Nanobody substitutions against a YCII-related protein

The target was a YCII-related domain-containing protein from Chitinophaga.

Target sequence: MKHLFIAMLLFAGTAQKSQPMKAFVVLVKVPSTYTTELAKSVNPKWEKAIADWKATGHYITSFAYPGESRVINPTEEKGNMKQVSSILLRTENIDEATELAKACPILAYGGSVEIREIPKGAPQIFEATAALHQQ

Starting nanobody and first template, numbered sequentially along the chain: QVQLVESGGGLVQPGGSLRLSCAASRSVGILYIMGWYRQAPGKERESVASHSYYSGPKYADSVKGRFTISRDNAKNTVYLQMNSLKPEDTAVYYCTTKRVSRKPLSWGQGTQVTVSS

In silico complex, binder last:
């Protein structure tokens, strides 16, 4: 009886215990010393990071916006870092998202990343894109 | 389920070296920590070293500077280079994997390391 009960629980538990995936944004920030020329040399490392995330099912999408910006109601801040891209990842929790974000190569060049969960109630980029294709 | 197979244990004199290997039956992914635990007779199992895909190695204080963990993802293998071995390093060494999300670990069968003159 124990063996049958244990086997049924393990089988049912394993089949039903998959953790729901959550969405996270990785906000990528670089210092002024991160020139366009340096960024070009770092591109192969970005390609590897993205390939690893894709191969393991964690990559959703990313956006780069390194260009000019405008700020409304600017605040006083020291040690300015410029946010230049956003990466969307899927994984089970923020600890995993933080581990995945360590692949960001700008971390070796004085860059910084901030990870935030995108709650399930927020619009998803893929769902919004799919809705736009519905005409 | 990942299966783990350790090898490279043996008998060695104090000050000697051994290299342990642990082959995984399949890729464990970039969110898995691979590591080594050891258990000496009459003692609790203790962590020795671990390797996160992106964070790299971590070591117990008792082995820092003497042991080096490395990971070959193409071969699904983790290595423990053990230098300057001491009698207190005598133990069964177990390879393990752990997901960063703290899911249950998978364990190998263990390999005996004996450091004795």

All structures and binding outcomes here were predicted from models of the interface, not measured.

Design 1. The Tyr53Ile/Arg99Tyr variant was predicted to associate far less readily than the template. Binder Tyr53 (CDR2) had hydrogen-bonded to target Asp52, and Arg99 (CDR3) had formed salt bridges with target Glu92 and Glu96. No reliable pose emerged, possibly because these acidic residues lost a hydroxyl partner and a positive charge together.

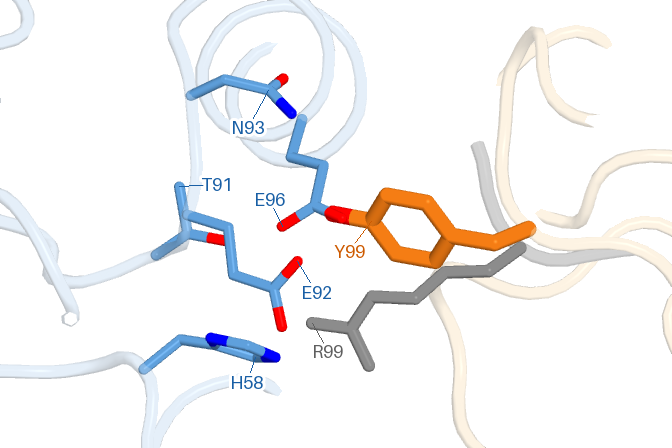
Arg99Tyr overlaid on the template pose, with the old side chain gray, the new one orange, and target residues including Glu92 and Glu96 blue. Dashes in these pictures mark polar contacts in a single prediction; only those that persist from model to model count as bonds in the text.

Design 2. The modelled complex bearing Ile30His and Leu31Ala was much looser than the template's. In CDR1, Ile30 had rested against target Thr56 and Leu100, and Leu31 against target His58, Glu96, Glu99 and Leu100. The variant could not be placed confidently; added polarity and lost bulk may have undermined the nonpolar packing.

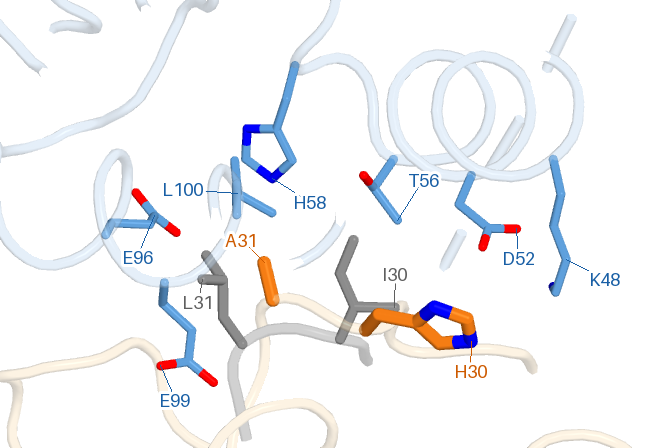
Ile30His and Leu31Ala beside target Thr56, His58 and Leu100.

Design 3. The Ser55Gln/Ser101Leu form was expected to grip the target far less tightly. Binder Ser55 had hydrogen-bonded to target Glu99 and Lys102, and binder Ser101 to target Glu96. Larger side chains may not have fitted where those small hydroxyls sat, though there was no dependable pose to check.

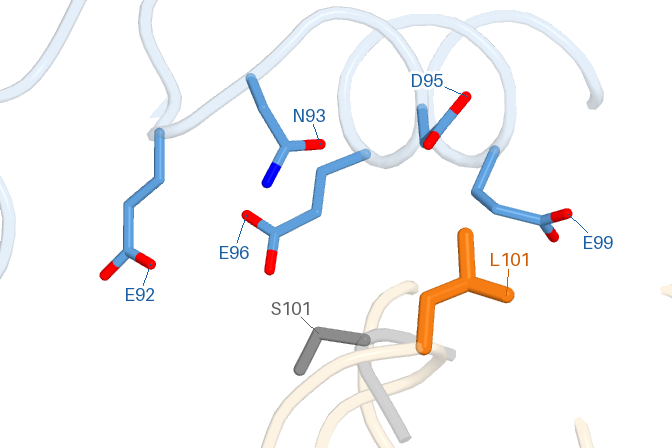
Ser101Leu near target Asn93, Asp95 and Glu96.

Design 4. According to the prediction, Ser52Arg and Val100Ile made the binder better at holding the target. In CDR2, Ser52 had only grazed target Glu99, whereas the longer, positive Arg52 lay against it and formed a salt bridge. The backbones of binder Tyr54 and Ser55 gained hydrogen bonds to the same glutamate. In CDR3, Ile100 contacted target Glu96 and Glu99, where valine had met Asp95 and Glu99. Fuller engagement of Glu99 plausibly helped, although neither substitution was isolated. This became the template.

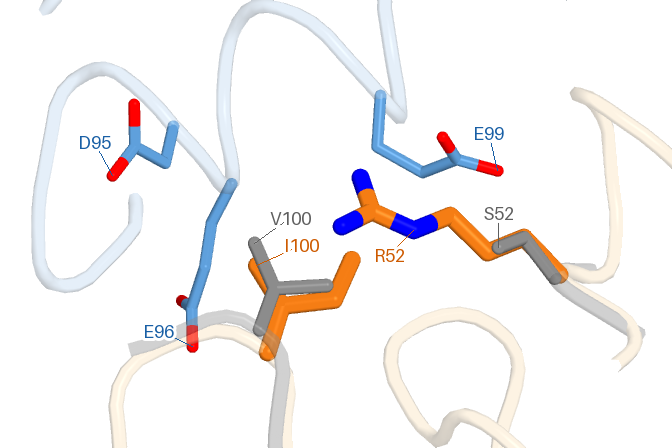
Ser52Arg and Val100Ile near target Asp95, Glu96 and Glu99, with the old binder overlaid on the new pose.

Design 5. With Tyr53Phe and Arg102Asp, the binder was computed to associate less readily. Binder position 53 made only marginal contact before and after. In CDR3, Arg102 had formed a salt bridge with target Glu92 and a hydrogen bond to the backbone of target Gln16, while Asp102 held no stable contact. Reversing a charge beside an acidic residue seemed the likelier cause.

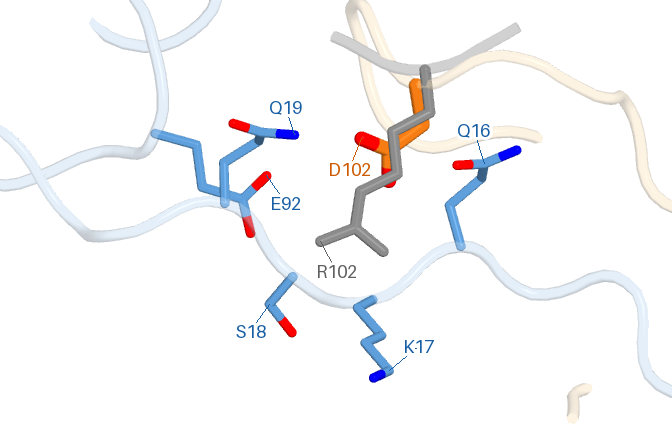
Arg102Asp near target Gln16 and Glu92.

Design 6. The complex carrying Tyr54Phe and Leu105Pro was predicted to be tighter. Binder Phe54 kept tyrosine's packing against target Leu100, Lys102 and Ala103. Lacking the hydroxyl, it rested against target Asp52 without a hydrogen bond, and binder Tyr53 formed one instead. However, binder positions 54 and 55 lost their hydrogen bonds to target Glu99, and target Lys102 lost its bond to binder Ser55 and lay near the like-charged binder Arg52. Neither residue at CDR3 position 105 made lasting contact. The contacts did not clearly explain the gain. Both substitutions were carried forward.

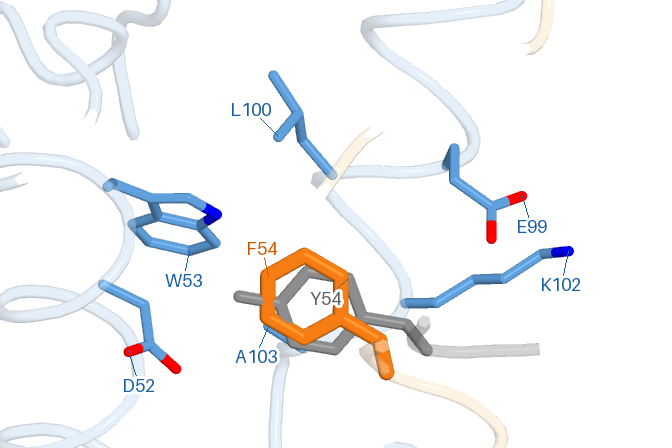
Tyr54Phe among target Asp52, Leu100, Lys102 and Ala103.

Design 7. The Leu31Val/Phe54Arg form gripped far less tightly in the model. Binder Leu31 and Phe54 had both covered target Leu100. Shortening one and charging the other probably disrupted this hydrophobic cluster, and no convincing pose remained.

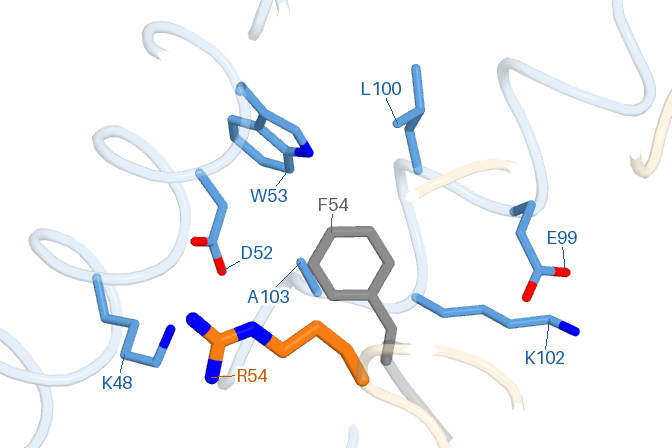
Phe54Arg overlaid on the template pose, near target Asp52, Leu100 and Lys102.

Design 8. By the prediction, Leu31Phe and Arg99Asn left the binder much worse at holding the target. Binder Leu31 had contacted target Glu96, Glu99 and Leu100, and binder Arg99 had paired with target Glu92 and Glu96. Neutral asparagine could not keep those salt bridges, but without a trustworthy pose the ring's fit was unknown.

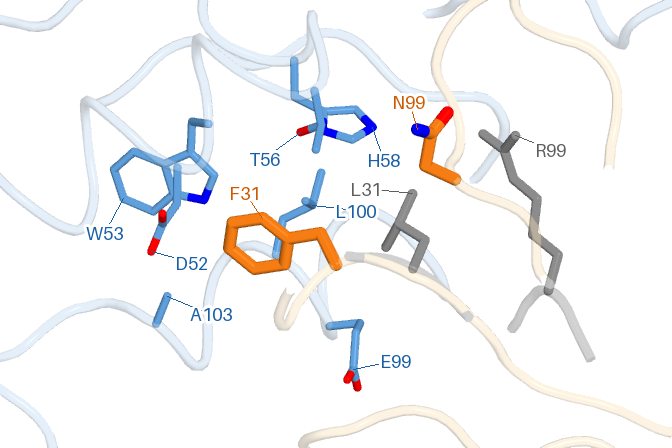
Leu31Phe and Arg99Asn, shown with target His58, Glu99 and Leu100.

Design 9. The Leu31Phe/Ile100Val variant was predicted to associate more readily. Binder Phe31 kept leucine's partners and also reached target His58, while binder Val100 preserved the packing against target Asp95, Glu96 and Glu99. The pose shifted: binder Phe54 gained target Trp53 and Thr56, while binder Ile30 left target Leu100 and binder Tyr53 left target Asp52. The larger ring may have filled the site better, which cast suspicion on Arg99Asn in design 8. This became the template.

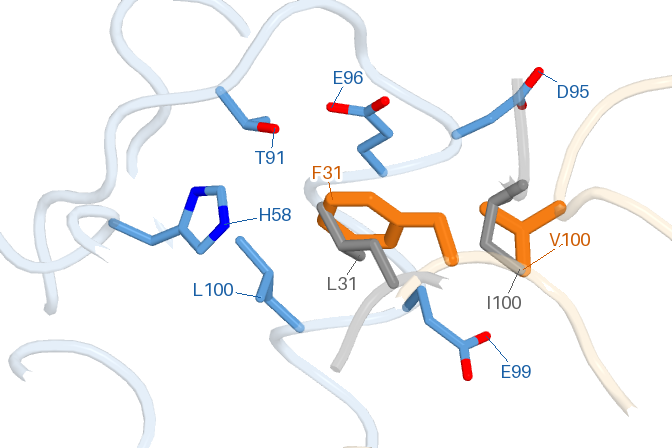
Leu31Phe and Ile100Val beside target His58, Asp95, Glu96, Glu99 and Leu100.

Design 10. The computed complex with Tyr53Ser and Ser101Gly was looser than the template's. Binder Tyr53 had leaned on target Thr56, a contact the short serine did not sustain. Binder position 101 merely brushed target Asp95 either way. Lost ring packing, or a more flexible CDR3, could have been responsible.

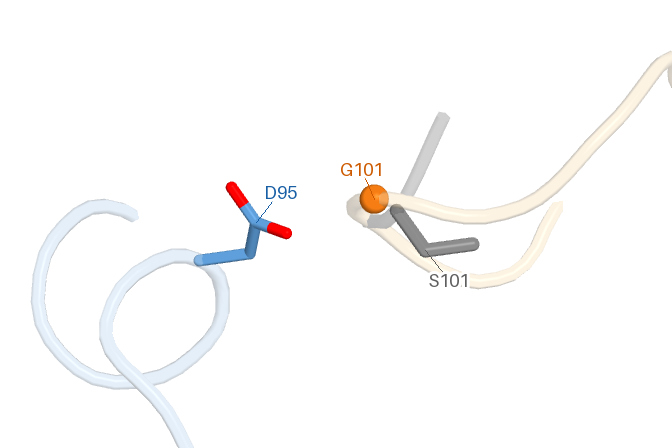
Ser101Gly near target Asp95.

Design 11. The Phe31Ile/Phe54Gln form was expected to grip much less tightly. Binder Phe31 had spanned target His58, Glu96, Glu99 and Leu100, and binder Phe54 had covered target Asp52, Trp53, Thr56 and Leu100. No reliable pose was found, suggesting that a branched chain and a polar amide could not stand in for both flat rings.

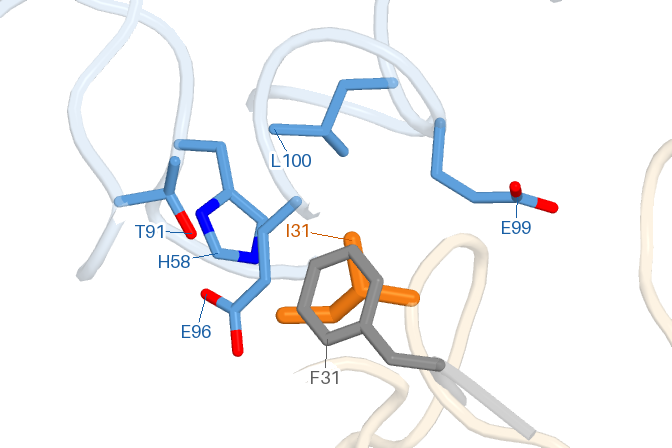
Phe31Ile beside target His58, Glu96 and Leu100.

Design 12. According to the model, Phe54Ile and Ser55Gly made the binder far worse at holding the target. Binder Ile54 touched target Leu100, Lys102 and Ala103 but gave up Asp52, Trp53 and Thr56. Binder Gly55 lost serine's contact with target Lys102. A new hydrogen bond from binder Ser101 to target Asn93 apparently did not compensate.

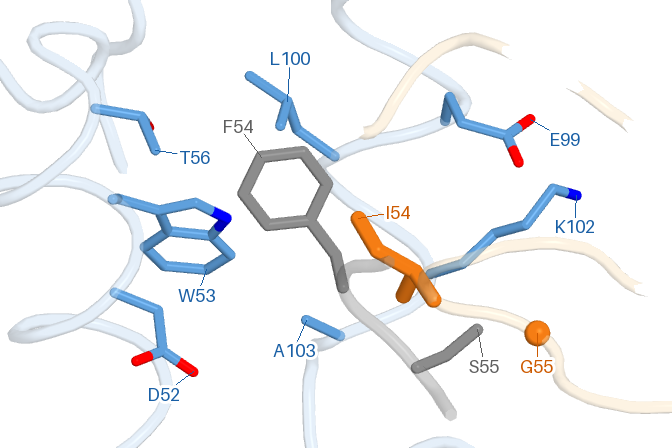
Phe54Ile and Ser55Gly near target Trp53, Thr56, Leu100 and Lys102.

Design 13. With Phe31Leu and Phe54Leu, the binder was predicted to associate far less readily. In a shifted pose, binder Leu31 missed target His58, binder Leu54 met only target Lys102 and Ala103, and binder Arg52 stopped packing against target Glu99. Binder Ile30 traded target Thr56 for Asp52 and Leu100, and binder Tyr53 regained its bond to target Asp52. Because leucine is also nonpolar, ring size and shape seemed to matter beyond hydrophobicity.

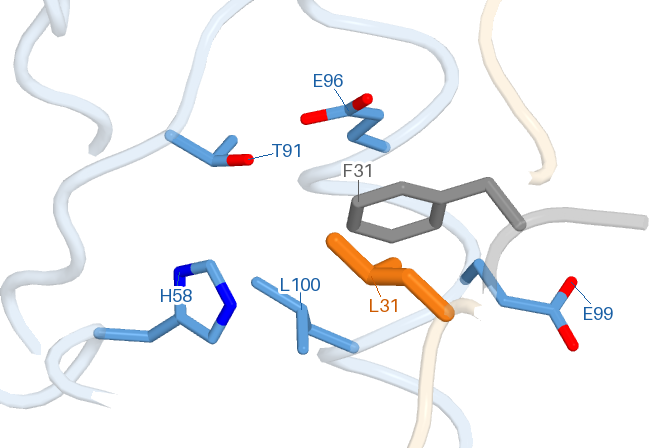
Phe31Leu beside target His58, Glu99 and Leu100.

Design 14. The modelled complex bearing Arg52Ser and Ser101Asn was looser. Binder Ser52 offered target Glu99 a hydrogen bond in place of arginine's salt bridge and packing. Binder Asn101 settled against target Asn93 and Asp95, and binder Phe54 exchanged target Asp52 for Glu99. As in design 4, arginine appeared useful, here despite the nearby positive charge of target Lys102.

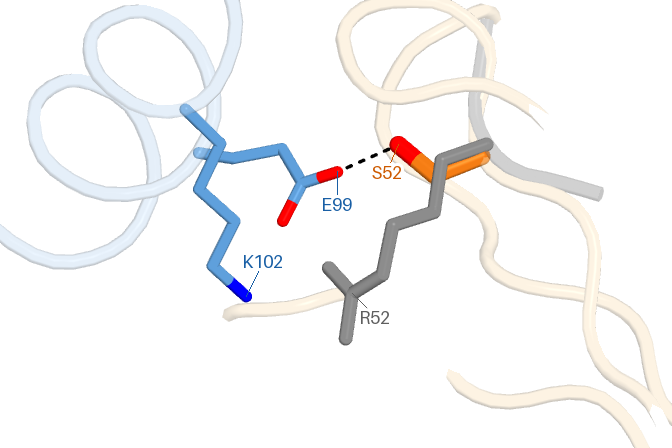
Arg52Ser near target Glu99 and Lys102.

Design 15. The Ile30His/Val100Lys form was computed to grip far less tightly. Binder Ile30 had touched target Thr56, and binder Val100 had nestled against target Asp95, Glu96 and Glu99. Although lysine complemented those charges, no credible pose resulted. Its length may have interfered, or the histidine shared with design 2 may have been poorly tolerated.

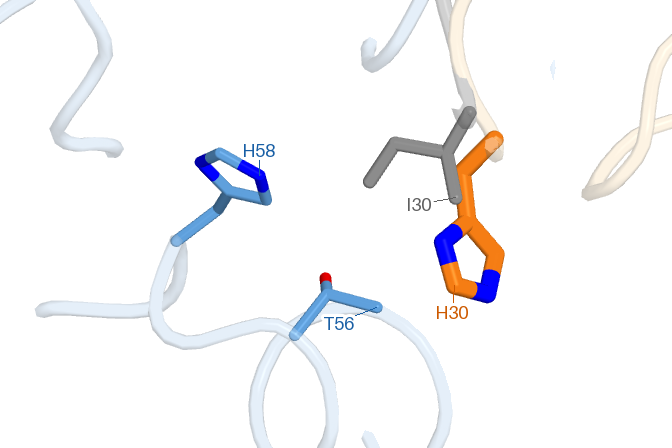
Ile30His overlaid on the template pose, beside target Thr56 and His58.

Design 16. In the prediction, Phe31Asn and Arg52Gln made the binder much worse at holding the target. The amides removed both the ring lying against target His58 and Leu100 and the charge paired with target Glu99. Either loss could have explained why the binder's placement became uncertain.

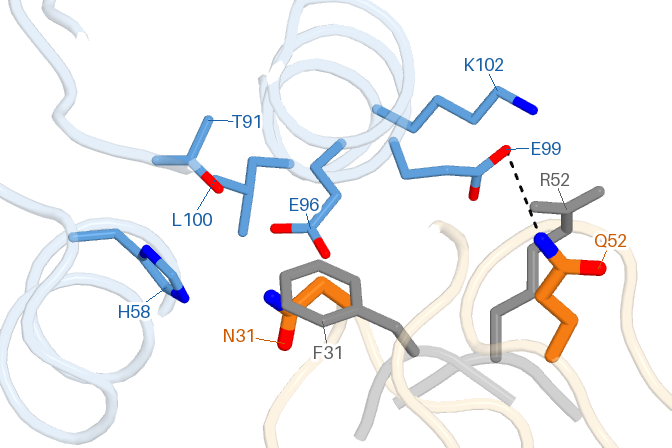
Phe31Asn and Arg52Gln near target His58, Glu99, Leu100 and Lys102.

Design 17. The Phe31Asn/Ser101Val variant was expected to associate far less readily. It had no dependable pose. Binder Ser101 had scarcely reached target Asp95, so replacing the well-packed binder Phe31 with a small polar residue seemed the likelier cause, consistent with design 16.

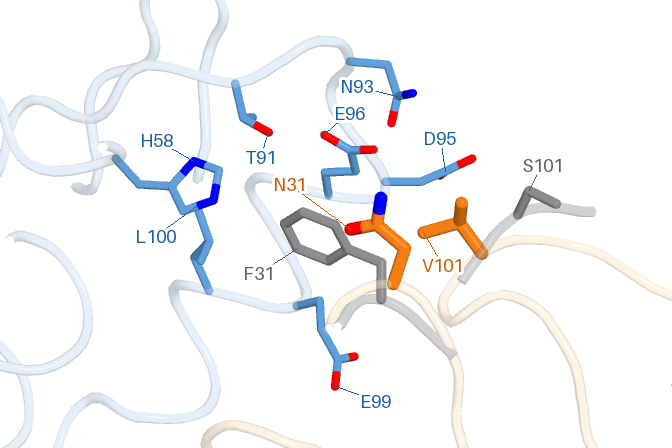
Phe31Asn and Ser101Val overlaid on the template pose, near target His58, Asp95 and Leu100.

Design 9 was the best overall, carrying Leu31Phe, Ser52Arg, Tyr54Phe and Leu105Pro, with position 100 restored to valine. Its predicted binding was far better than the starting nanobody's, and its interface was modelled with moderate confidence.

Final sequence: QVQLVESGGGLVQPGGSLRLSCAASRSVGIFYIMGWYRQAPGKERESVASHRYFSGPKYADSVKGRFTISRDNAKNTVYLQMNSLKPEDTAVYYCTTKRVSRKPPSWGQGTQVTVSS

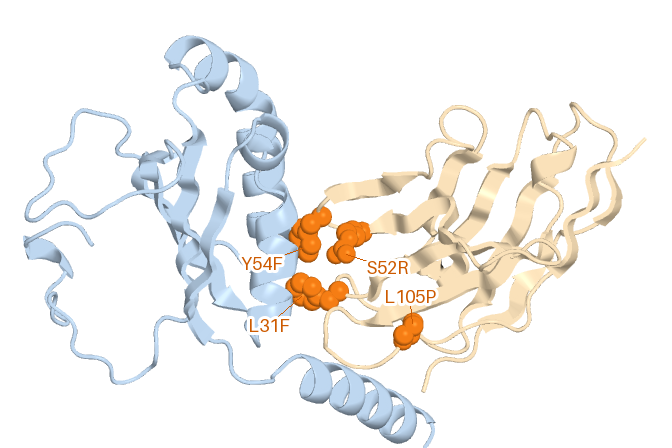
The whole final complex, with the target pale blue, the binder pale orange, and side chains differing from the start as orange spheres.

On this largely helical, acidic site, the predictions favored phenylalanines at binder positions 31 and 54, both covering target Leu100 and reaching target His58 and Trp53, respectively. They also favored arginine at binder position 52, paired with target Glu99. Support came from binder Ile30 and Tyr53 on target Thr56, binder Ser55 on target Lys102, and a compact branched residue at binder position 100 against target Asp95, Glu96 and Glu99. Designs fared worse in the models when they replaced the rings with aliphatic or polar side chains, put histidine at binder position 30, or removed binder Arg52, Arg99 or Arg102. Because substitutions always came in pairs, each single-position preference remained an inference.